A tryptophan on a helix of the target, a DUF3263 domain-containing protein, is the landmark of this site: both chains of the starting antibody Fv gather against it. All structures and binding outcomes here are computed, not measured.

Target sequence: MNIAEALELERMWWRLLGAKDEAIRERFGLSPVRYYQQLNAIIETPEALALDAQTVNRLRRIRGLKWS

Starting Fv: VH: EVKLEESGGGLVQPGGSMKLSCVASGFTFATYDMNWVRQSPEKGLEWVAEIGMFASNYGTHYAESVKGRFTISRDDSKSSVYLQMNNLRPEDTGIYYCTRSQYGVMEYWGQGTLVTVSA VL: DIVLTQSPASLAVSLGQRATISCRASESVYADGISYLNWFQQKPGQPPKLLIYSASNLLSGVPARFSGSGSGTDFSLNIHPMEEDDIAMYFCQQGLKYPVTFGGGTKLEIK

Modelled complex:
């Protein structure tokens, strides 16, 4: 899955609420489970952070580092 | 087509235990966070617990009023989320809703199951 | 905990007029370019129904007469024109910090 395209989808999730699973299948040919597996690996890369630090930091927070 | 159906509510005495279930259909269950939210006339809407999706390592969070007494769990193979409630108190009385969420947004709610804790 | 204070507690509005419901957060619900403030409608005997997410985004299938605005700590839900179908309780909710919290609700009626 291309890093920049994945981050673009994650920037757009607010337009896709309720339709994100279908957008994942259409854009990447992936099941939602496979998409999130690849996304978890992508957001740990320096390349992803350099491309869009705001989105990457949001995703890392949601992934299980939510602040209390 | 998205459906959440709660079950397991009823009447219980203070100090008792009860397990709620919620069965989901119409979506990829594994990729959504799941929540329990309760509602009573006295307290209004009160978030109770959340369990994260698989990609968030199934992280759990609880309201302070239920911490140590309630346990949220899920079984993705059954598209189900559960709430084990122990040491129940009268203030736990209410309608318990199962919700799915994504990015902190509770888009779909079940119809609820009534829990009454009364002597 | 982030406390959400709704006002008014009850509101009566004539058909065709504008209804405005306020929600004030005790601390900012803004992070990463997003306001984590959502609006729900609840009719008697039904669960809450999502109307607006992230302050101003209308959920697909919700009538265009609903709109949300605000930032940081001060938010509004607007209904214009008011219709009979809009008689309900309305709640705001924040999803930024644990515990997740709801406003106390606003009862909307026809005048």
């Amino acid at each position: 899955m291309n890093i920049a395209e994945a981050l673009e989808l994650e920037r757009m999730w607010w337009r896709l609420l309720g339709a994100k699973d279908e957008a994942i299948r259409e854009r990447f040919g992936l099941s939602p489970v496979r998409y999130y597996q690849q996304l978890n690996a992508i957001i740990e890369t320096p390349e992803a952070l350099a491309l869009d630090a705001q989105t990457v930091n949001r995703l890392r927070r949601i992934r299980g580092l939510k602040w209390s | 087509e998205v459906k959440l159906e709660e079950s397991g509510g009823g009447l219980v005495q203070p100090g008792g235990s009860m397990k709620l279930s919620c069965v989901a259909s119409g979506f990829t269950f594994a990729t959504y966070d799941m929540n329990w939210v309760r509602q009573s006339p006295e307290k209004g809407l009160e978030w109770v617990a959340e369990i994260g999706m698989f990609a968030s390592n199934y992280g759990t969070h609880y309201a302070e009023s239920v911490k140590g007494r309630f346990t949220i769990s899920r079984d993705d193979s059954k598209s189900s989320v559960y709430l084990q409630m122990n040491n129940l108190r009268p203030e736990d009385t209410g309608i318990y809703y199962c919700t799915r969420s994504q990015y902190g947004v509770m888009e779909y709610w079940g119809q609820g199951t009534l829990v009454t804790v009364s002597a | 905990d982030i406390v959400l204070t709704q006002s008014p507690a009850s509101l009566a509005v004539s058909l065709g007029q504008r209804a405005t419901i306020s929600c004030r957060a005790s601390e900012s619900v803004y992070a990463d370019g997003i306001s984590y403030l959502n609006w729900f409608q609840q009719k008697p005997g039904q669960p809450p129904k999502l109307l607006i997410y992230s302050a101003s985004n209308l959920l697909s299938g919700v009538p265009a007469r609903f709109s949300g605005s605000g930032s940081g700590t001060d938010f509004s839900l607007n209904i214009h024109p008011m219709e009979e179908d809009d008689i309900a309780m309305y709640f705001c909710q924040q999803g930024l910090k644990y515990p997740v919290t709801f406003g106390g609700g606003t009862k909307l009626e026809i005048k």

Binder residues are marked HC (heavy chain) or LC (light chain), and unmarked residues belong to the target. Numbering runs sequentially along each chain, not by an antibody scheme.

That tryptophan, Trp13, initially meets HC Tyr103, HC Val105, LC Ile34 and LC Tyr53. Elsewhere, HC Thr31, HC Met53 and HC Phe54 cover a patch formed by Pro32, Val33 and Tyr36, while LC Asp32 makes a salt bridge with Arg61.

Round 1 changes HC Glu107 to Asp and LC Val100 to Tyr. The glutamate, in CDR-H3, rests against Leu17, while the valine, in CDR-L3, has no lasting target contact. With both mutations, the complex is predicted to form more readily, and this design becomes the current lead. The shorter acid still meets Leu17, and the tyrosine hydrogen-bonds to Lys66. HC Asp33 also gains a salt bridge to Lys66, HC Thr28 a hydrogen bond to Arg25, and HC Asn57 a contact with Trp67. Better engagement around Lys66 may help, but neither mutation can be credited alone.

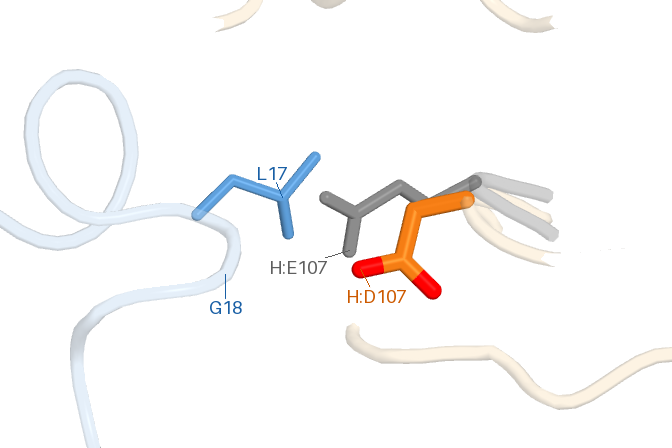
HC Glu107 to Asp beside Leu17 and Gly18, with the old side chain gray, the new one orange and target residues blue. Here and below, any dashes link polar atoms that lie close in one sampled model; the text counts only contacts that most of the models share.

Round 2 changes HC Ser56 to Phe in CDR-H2, where the serine now lies against Lys66. This variant is a stronger predicted binder than the current lead and replaces it. The ring contacts both Arg63 and Lys66, although LC Tyr53 leaves Trp13. Arginine and lysine carry their charges on long hydrocarbon stems, which probably offer a ring more surface than serine can use.

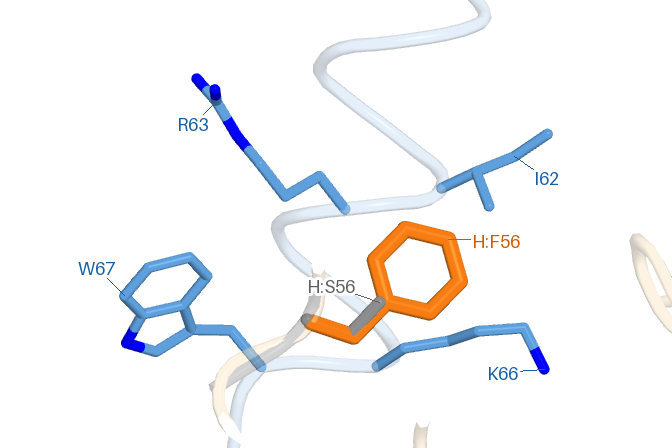
HC Ser56 to Phe with Ile62, Arg63, Lys66 and Trp67.

Round 3 changes the neighboring HC Ala55 to Tyr. The alanine hydrogen-bonds to Asn40 through its backbone. The sequence containing this mutation is modelled to bind more loosely and is set aside. The tyrosine lies against Tyr36 and Asn40, but the backbone bond disappears, as does a contact between LC Leu59 and Leu17. A bulky side chain may push the backbone out of bonding position.

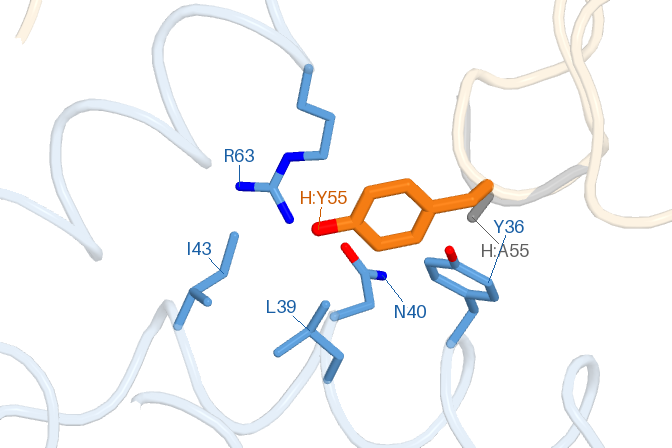
HC Ala55 to Tyr among Tyr36, Leu39, Asn40, Ile43 and Arg63.

Round 4 changes HC Tyr32 to Phe in CDR-H1, where the tyrosine only grazes Asp21. Upon this mutation, the complex is expected to form about as readily, so the current lead stays. Phenylalanine is just as peripheral. Elsewhere, LC Ile34 regains Trp13 and HC Thr28 loses a hydrogen bond to Asp21. The tyrosine hydroxyl seems to contribute little.

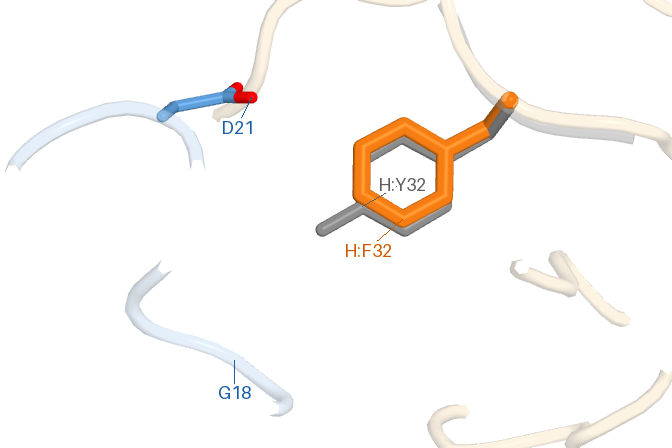
HC Tyr32 to Phe near Gly18 and Asp21.

Round 5 combines HC Ala55 to Leu with LC Ser54 to Arg. The alanine has its backbone bond to Asn40, and the serine, in CDR-L2, brushes Trp13. This variant is computed to be a weaker binder than the current lead and is dropped. Leucine contacts Tyr36 and Asn40 without the backbone bond, and HC Phe54 loses Tyr36. Arginine reaches Trp13 but brings its positive charge close to Arg58. Crowding like that suspected in round 3, charge repulsion, or both could be responsible.

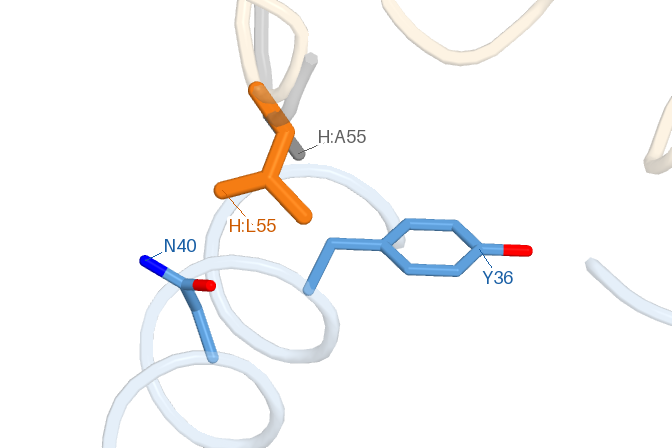
HC Ala55 to Leu beside Tyr36 and Asn40.

Round 6 changes LC Tyr53 to Ser. This framework tyrosine leans on Trp14 and Leu17 and hydrogen-bonds to the Trp14 backbone. The serine-containing sequence is predicted to bind more tightly and becomes the current lead. Serine hardly reaches either residue, but LC Asn57 now bonds to the Trp14 backbone and LC Ile34 settles on Trp13, while LC Leu59 leaves Leu17. Removing the ring apparently lets neighboring loops fit better, so even a well-connected residue can be worth replacing.

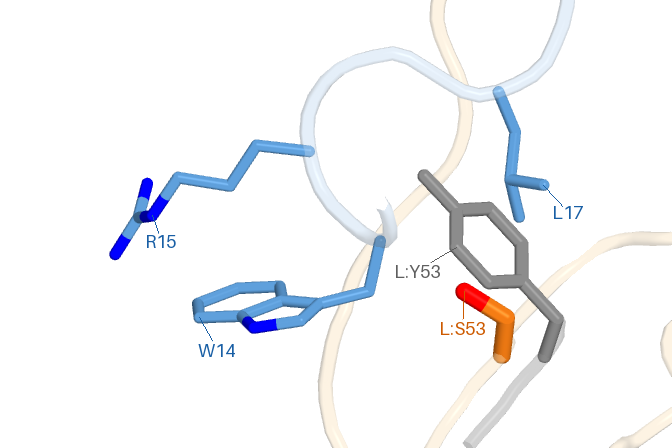
LC Tyr53 to Ser with Trp14, Arg15 and Leu17.

Round 7 changes HC Thr28 to Glu in CDR-H1. The threonine hydrogen-bonds to Asp21 and Arg25 and touches Pro32. With glutamate there, the modelled complex forms about as readily, and the threonine is retained. Glutamate gives up the hydrogen bonds and lies along Pro32 and Val33. Those bonds may be worth little, as is common where water can substitute.

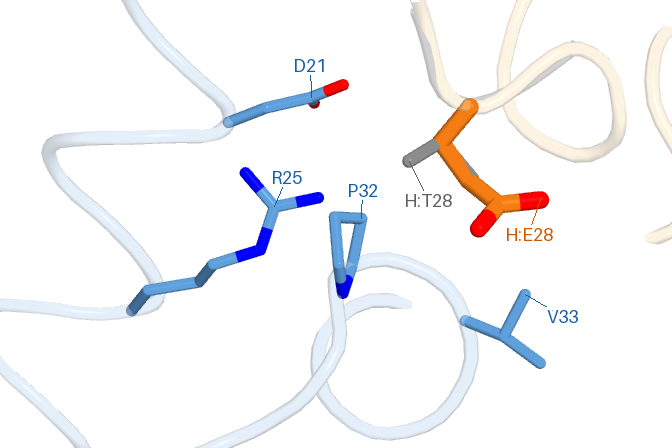
HC Thr28 to Glu with Asp21, Arg25, Pro32 and Val33.

Round 8 changes HC Gly59 to Arg in CDR-H2, where the glycine just skims Lys66 and Trp67. This variant is a far weaker predicted binder than the current lead and is discarded. Arginine contacts Lys66, Trp67 and Ser68, bonding to the backbone of the latter two. However, LC Tyr36 loses its hydrogen bond to Arg61, LC Tyr100 its bond to Lys66, and LC Tyr98 its contact with Leu65. Making room for arginine may shift the target's C-terminal end away from the LC, a cost that new contacts elsewhere do not repay.

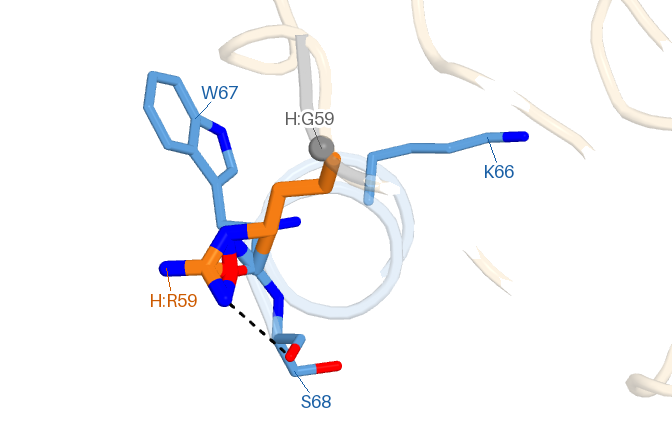
HC Gly59 to Arg beside Lys66, Trp67 and Ser68.

Round 9 pairs HC Thr28 to Arg with HC Gly59 to Tyr. The threonine engages Asp21, Arg25 and Pro32, and the glycine sits at the edge of Lys66 and Trp67. The sequence containing both is expected to bind far more loosely and is not kept. Arginine touches Asp21 and Pro32 without threonine's hydrogen bonds, and tyrosine bonds to Lys66. Meanwhile, HC Thr31 loses Val33 and Tyr36, and HC Asp33 packs less closely with Lys66. Round 8 makes the glycine replacement the likelier cause, though the effects are not separated.

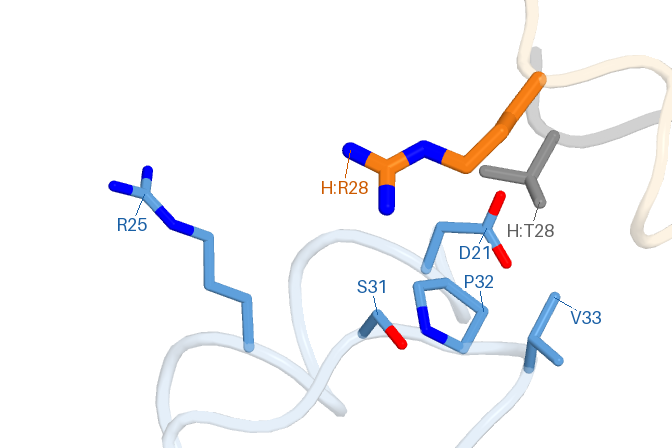
HC Thr28 to Arg among Asp21, Arg25, Ser31, Pro32 and Val33.

Round 10 changes LC Tyr100 to Asn, replacing the tyrosine that hydrogen-bonds to Lys66. Upon this mutation, the complex is computed to form about as readily, and the current lead is unchanged. Asparagine makes no persistent target contact, while HC Tyr103 gains packing against Glu10. The bond to Lys66 thus looks dispensable in this background, a caution against crediting it for round 1.

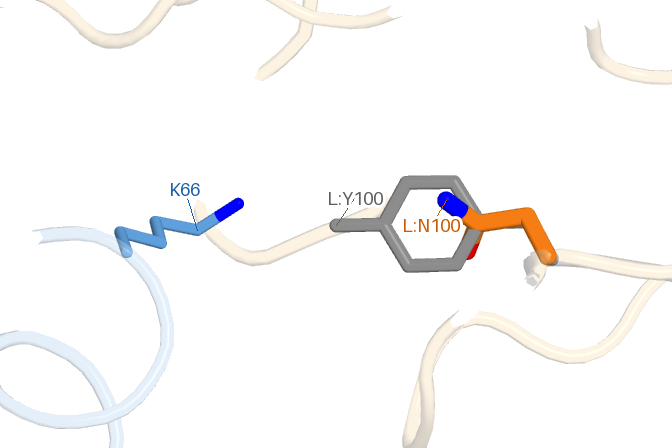
LC Tyr100 to Asn near Lys66.

Round 11 changes HC Asp33 to Glu and HC Tyr103 to Phe. The aspartate, in CDR-H1, pairs with Lys66. The tyrosine, in CDR-H3, nestles against Trp13, Leu59 and Ile62 and hydrogen-bonds to Glu10. This variant is modelled as a weaker binder than the current lead and is dropped. Glutamate preserves the salt bridge, whereas phenylalanine keeps Trp13 and Ile62 but loses Glu10 and Leu59. The missing hydroxyl is a plausible cause, although the longer acid may contribute.

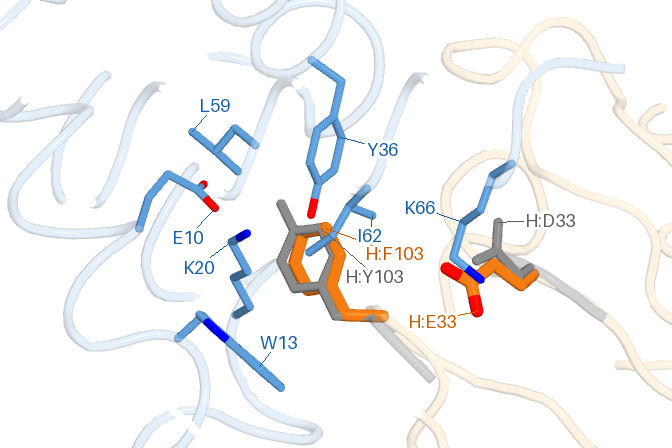
HC Tyr103 to Phe and HC Asp33 to Glu, with target residues including Glu10, Trp13, Leu59, Ile62 and Lys66.

Round 12 changes LC Ala31 to Trp in CDR-L1, where the alanine scarcely reaches Arg61. The tryptophan-containing sequence is predicted to bind more loosely, so alanine stays. The indole spreads over Arg58, Arg61 and Ile62. Its neighbor LC Asp32 gains a hydrogen bond to Gln54 but loses the Arg61 salt bridge, and LC Ile34 loses Arg58. The new packing probably displaces more valuable interactions.

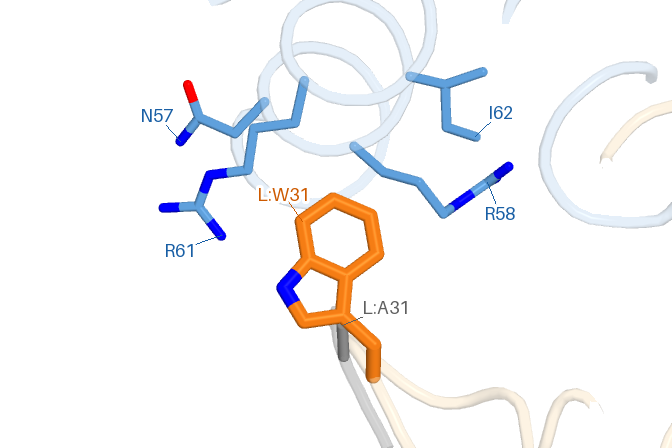
LC Ala31 to Trp with the target's Asn57, Arg58, Arg61 and Ile62.

Round 13 changes HC Tyr103 to Trp, at the position touching Glu10, Trp13, Leu59 and Ile62. With this mutation, the complex is expected to form less readily, and tyrosine is retained. Like phenylalanine, tryptophan holds Trp13 and Ile62 but loses Leu59 and the Glu10 hydrogen bond. This single mutation strengthens the inference that the position needs tyrosine's shape and hydroxyl as well as an aromatic surface.

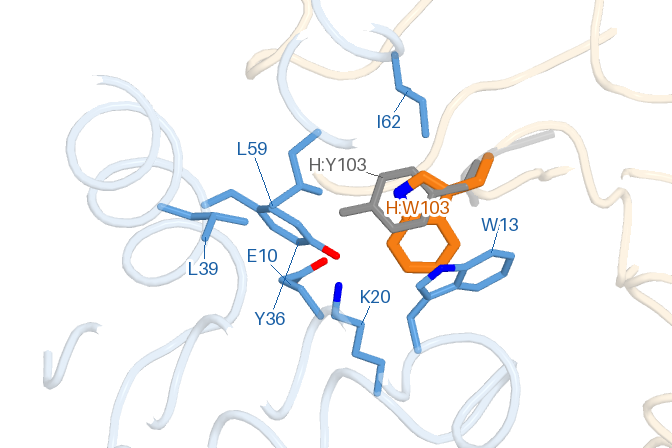
HC Tyr103 to Trp, with target residues including Glu10, Trp13, Lys20, Leu59 and Ile62.

Round 14 changes HC Thr28 to Ser, removing a methyl group from the residue that meets Asp21, Arg25 and Pro32. This variant is about equal to the current lead in predicted binding and is not adopted. Serine keeps only Pro32. As with glutamate, losing the hydrogen bonds appears to cost little.

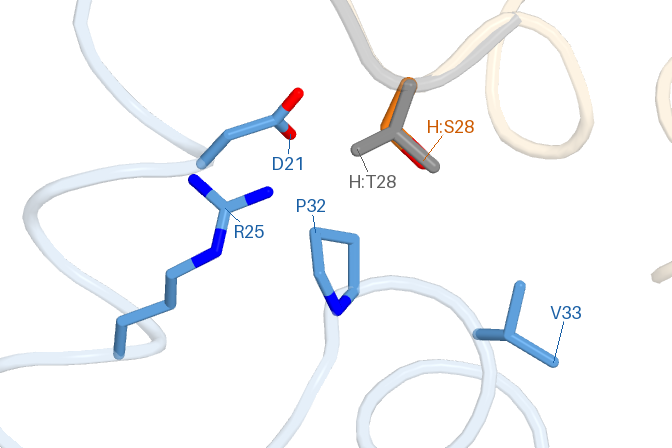
HC Thr28 to Ser with Asp21, Arg25, Pro32 and Val33.

Round 15 changes HC Gly59 to Asp, where the glycine lightly touches Lys66 and Trp67. The aspartate-containing sequence is computed to bind far more loosely and is discarded. Aspartate only grazes Arg63. Despite some gains elsewhere, packing is lost between HC Asp33 and Lys66, HC Tyr103 and Leu59, and LC Ile34 and Arg58. Since designs with positive, aromatic and negative replacements all fare much worse, glycine's small size or backbone freedom probably matters more than charge.

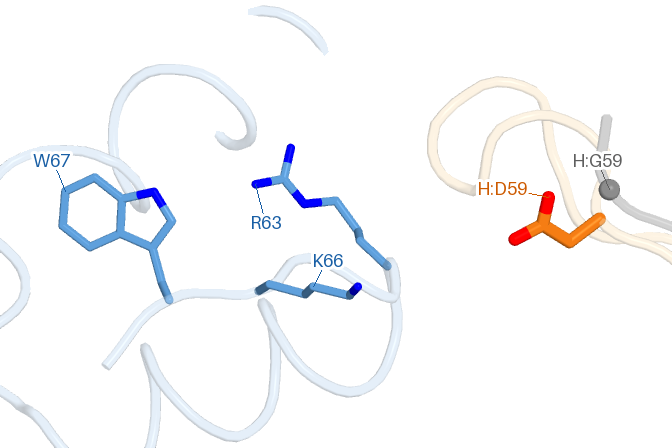
HC Gly59 to Asp near Arg63, Lys66 and Trp67.

The best design overall is the lead from round 6, carrying HC Ser56 to Phe, HC Glu107 to Asp, LC Tyr53 to Ser and LC Val100 to Tyr. It is predicted to bind far better than the starting Fv, and its interface is modelled with confidence.

Final Fv: VH: EVKLEESGGGLVQPGGSMKLSCVASGFTFATYDMNWVRQSPEKGLEWVAEIGMFAFNYGTHYAESVKGRFTISRDDSKSSVYLQMNNLRPEDTGIYYCTRSQYGVMDYWGQGTLVTVSA VL: DIVLTQSPASLAVSLGQRATISCRASESVYADGISYLNWFQQKPGQPPKLLISSASNLLSGVPARFSGSGSGTDFSLNIHPMEEDDIAMYFCQQGLKYPYTFGGGTKLEIK

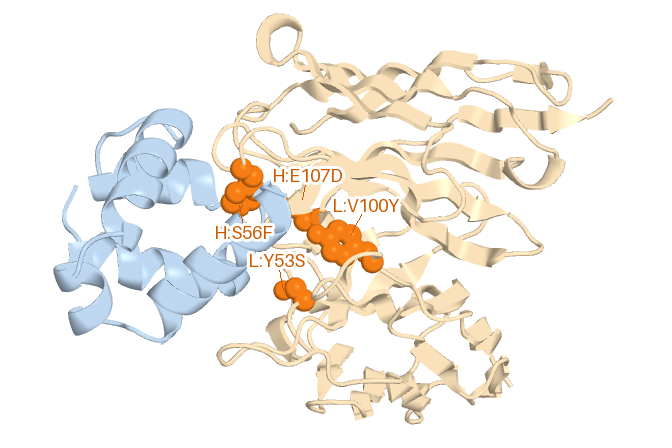
The whole final complex, with the target pale blue, the binder pale orange and side chains that differ from the start as orange spheres.

For this target, the predictions favor nonpolar cover over Trp13, supplied by HC Tyr103, HC Val105 and LC Ile34, with the tyrosine also bonding to Glu10. The best model covers the Tyr36 patch with HC Thr31, HC Met53 and HC Phe54, and answers basic residues with acids: LC Asp32 for Arg61, and HC Asp33 and HC Glu50 for Lys66. An aromatic ring is favored at HC position 56, against Arg63 and Lys66, as is a small residue at LC position 53, with LC Asn57 engaging Trp14. HC Asp107, which ends up bonded to the Gly18 backbone, and LC Tyr100 are favored as a pair, though asparagine can replace that tyrosine. HC positions 28 and 32 also allow some variation.

The predictions argue against replacing HC Gly59 or HC Tyr103, adding bulk at HC Ala55 or LC Ala31 and, less certainly, placing a positive charge near Arg58. They favor a larger side chain only where it leaves the important neighboring interactions intact.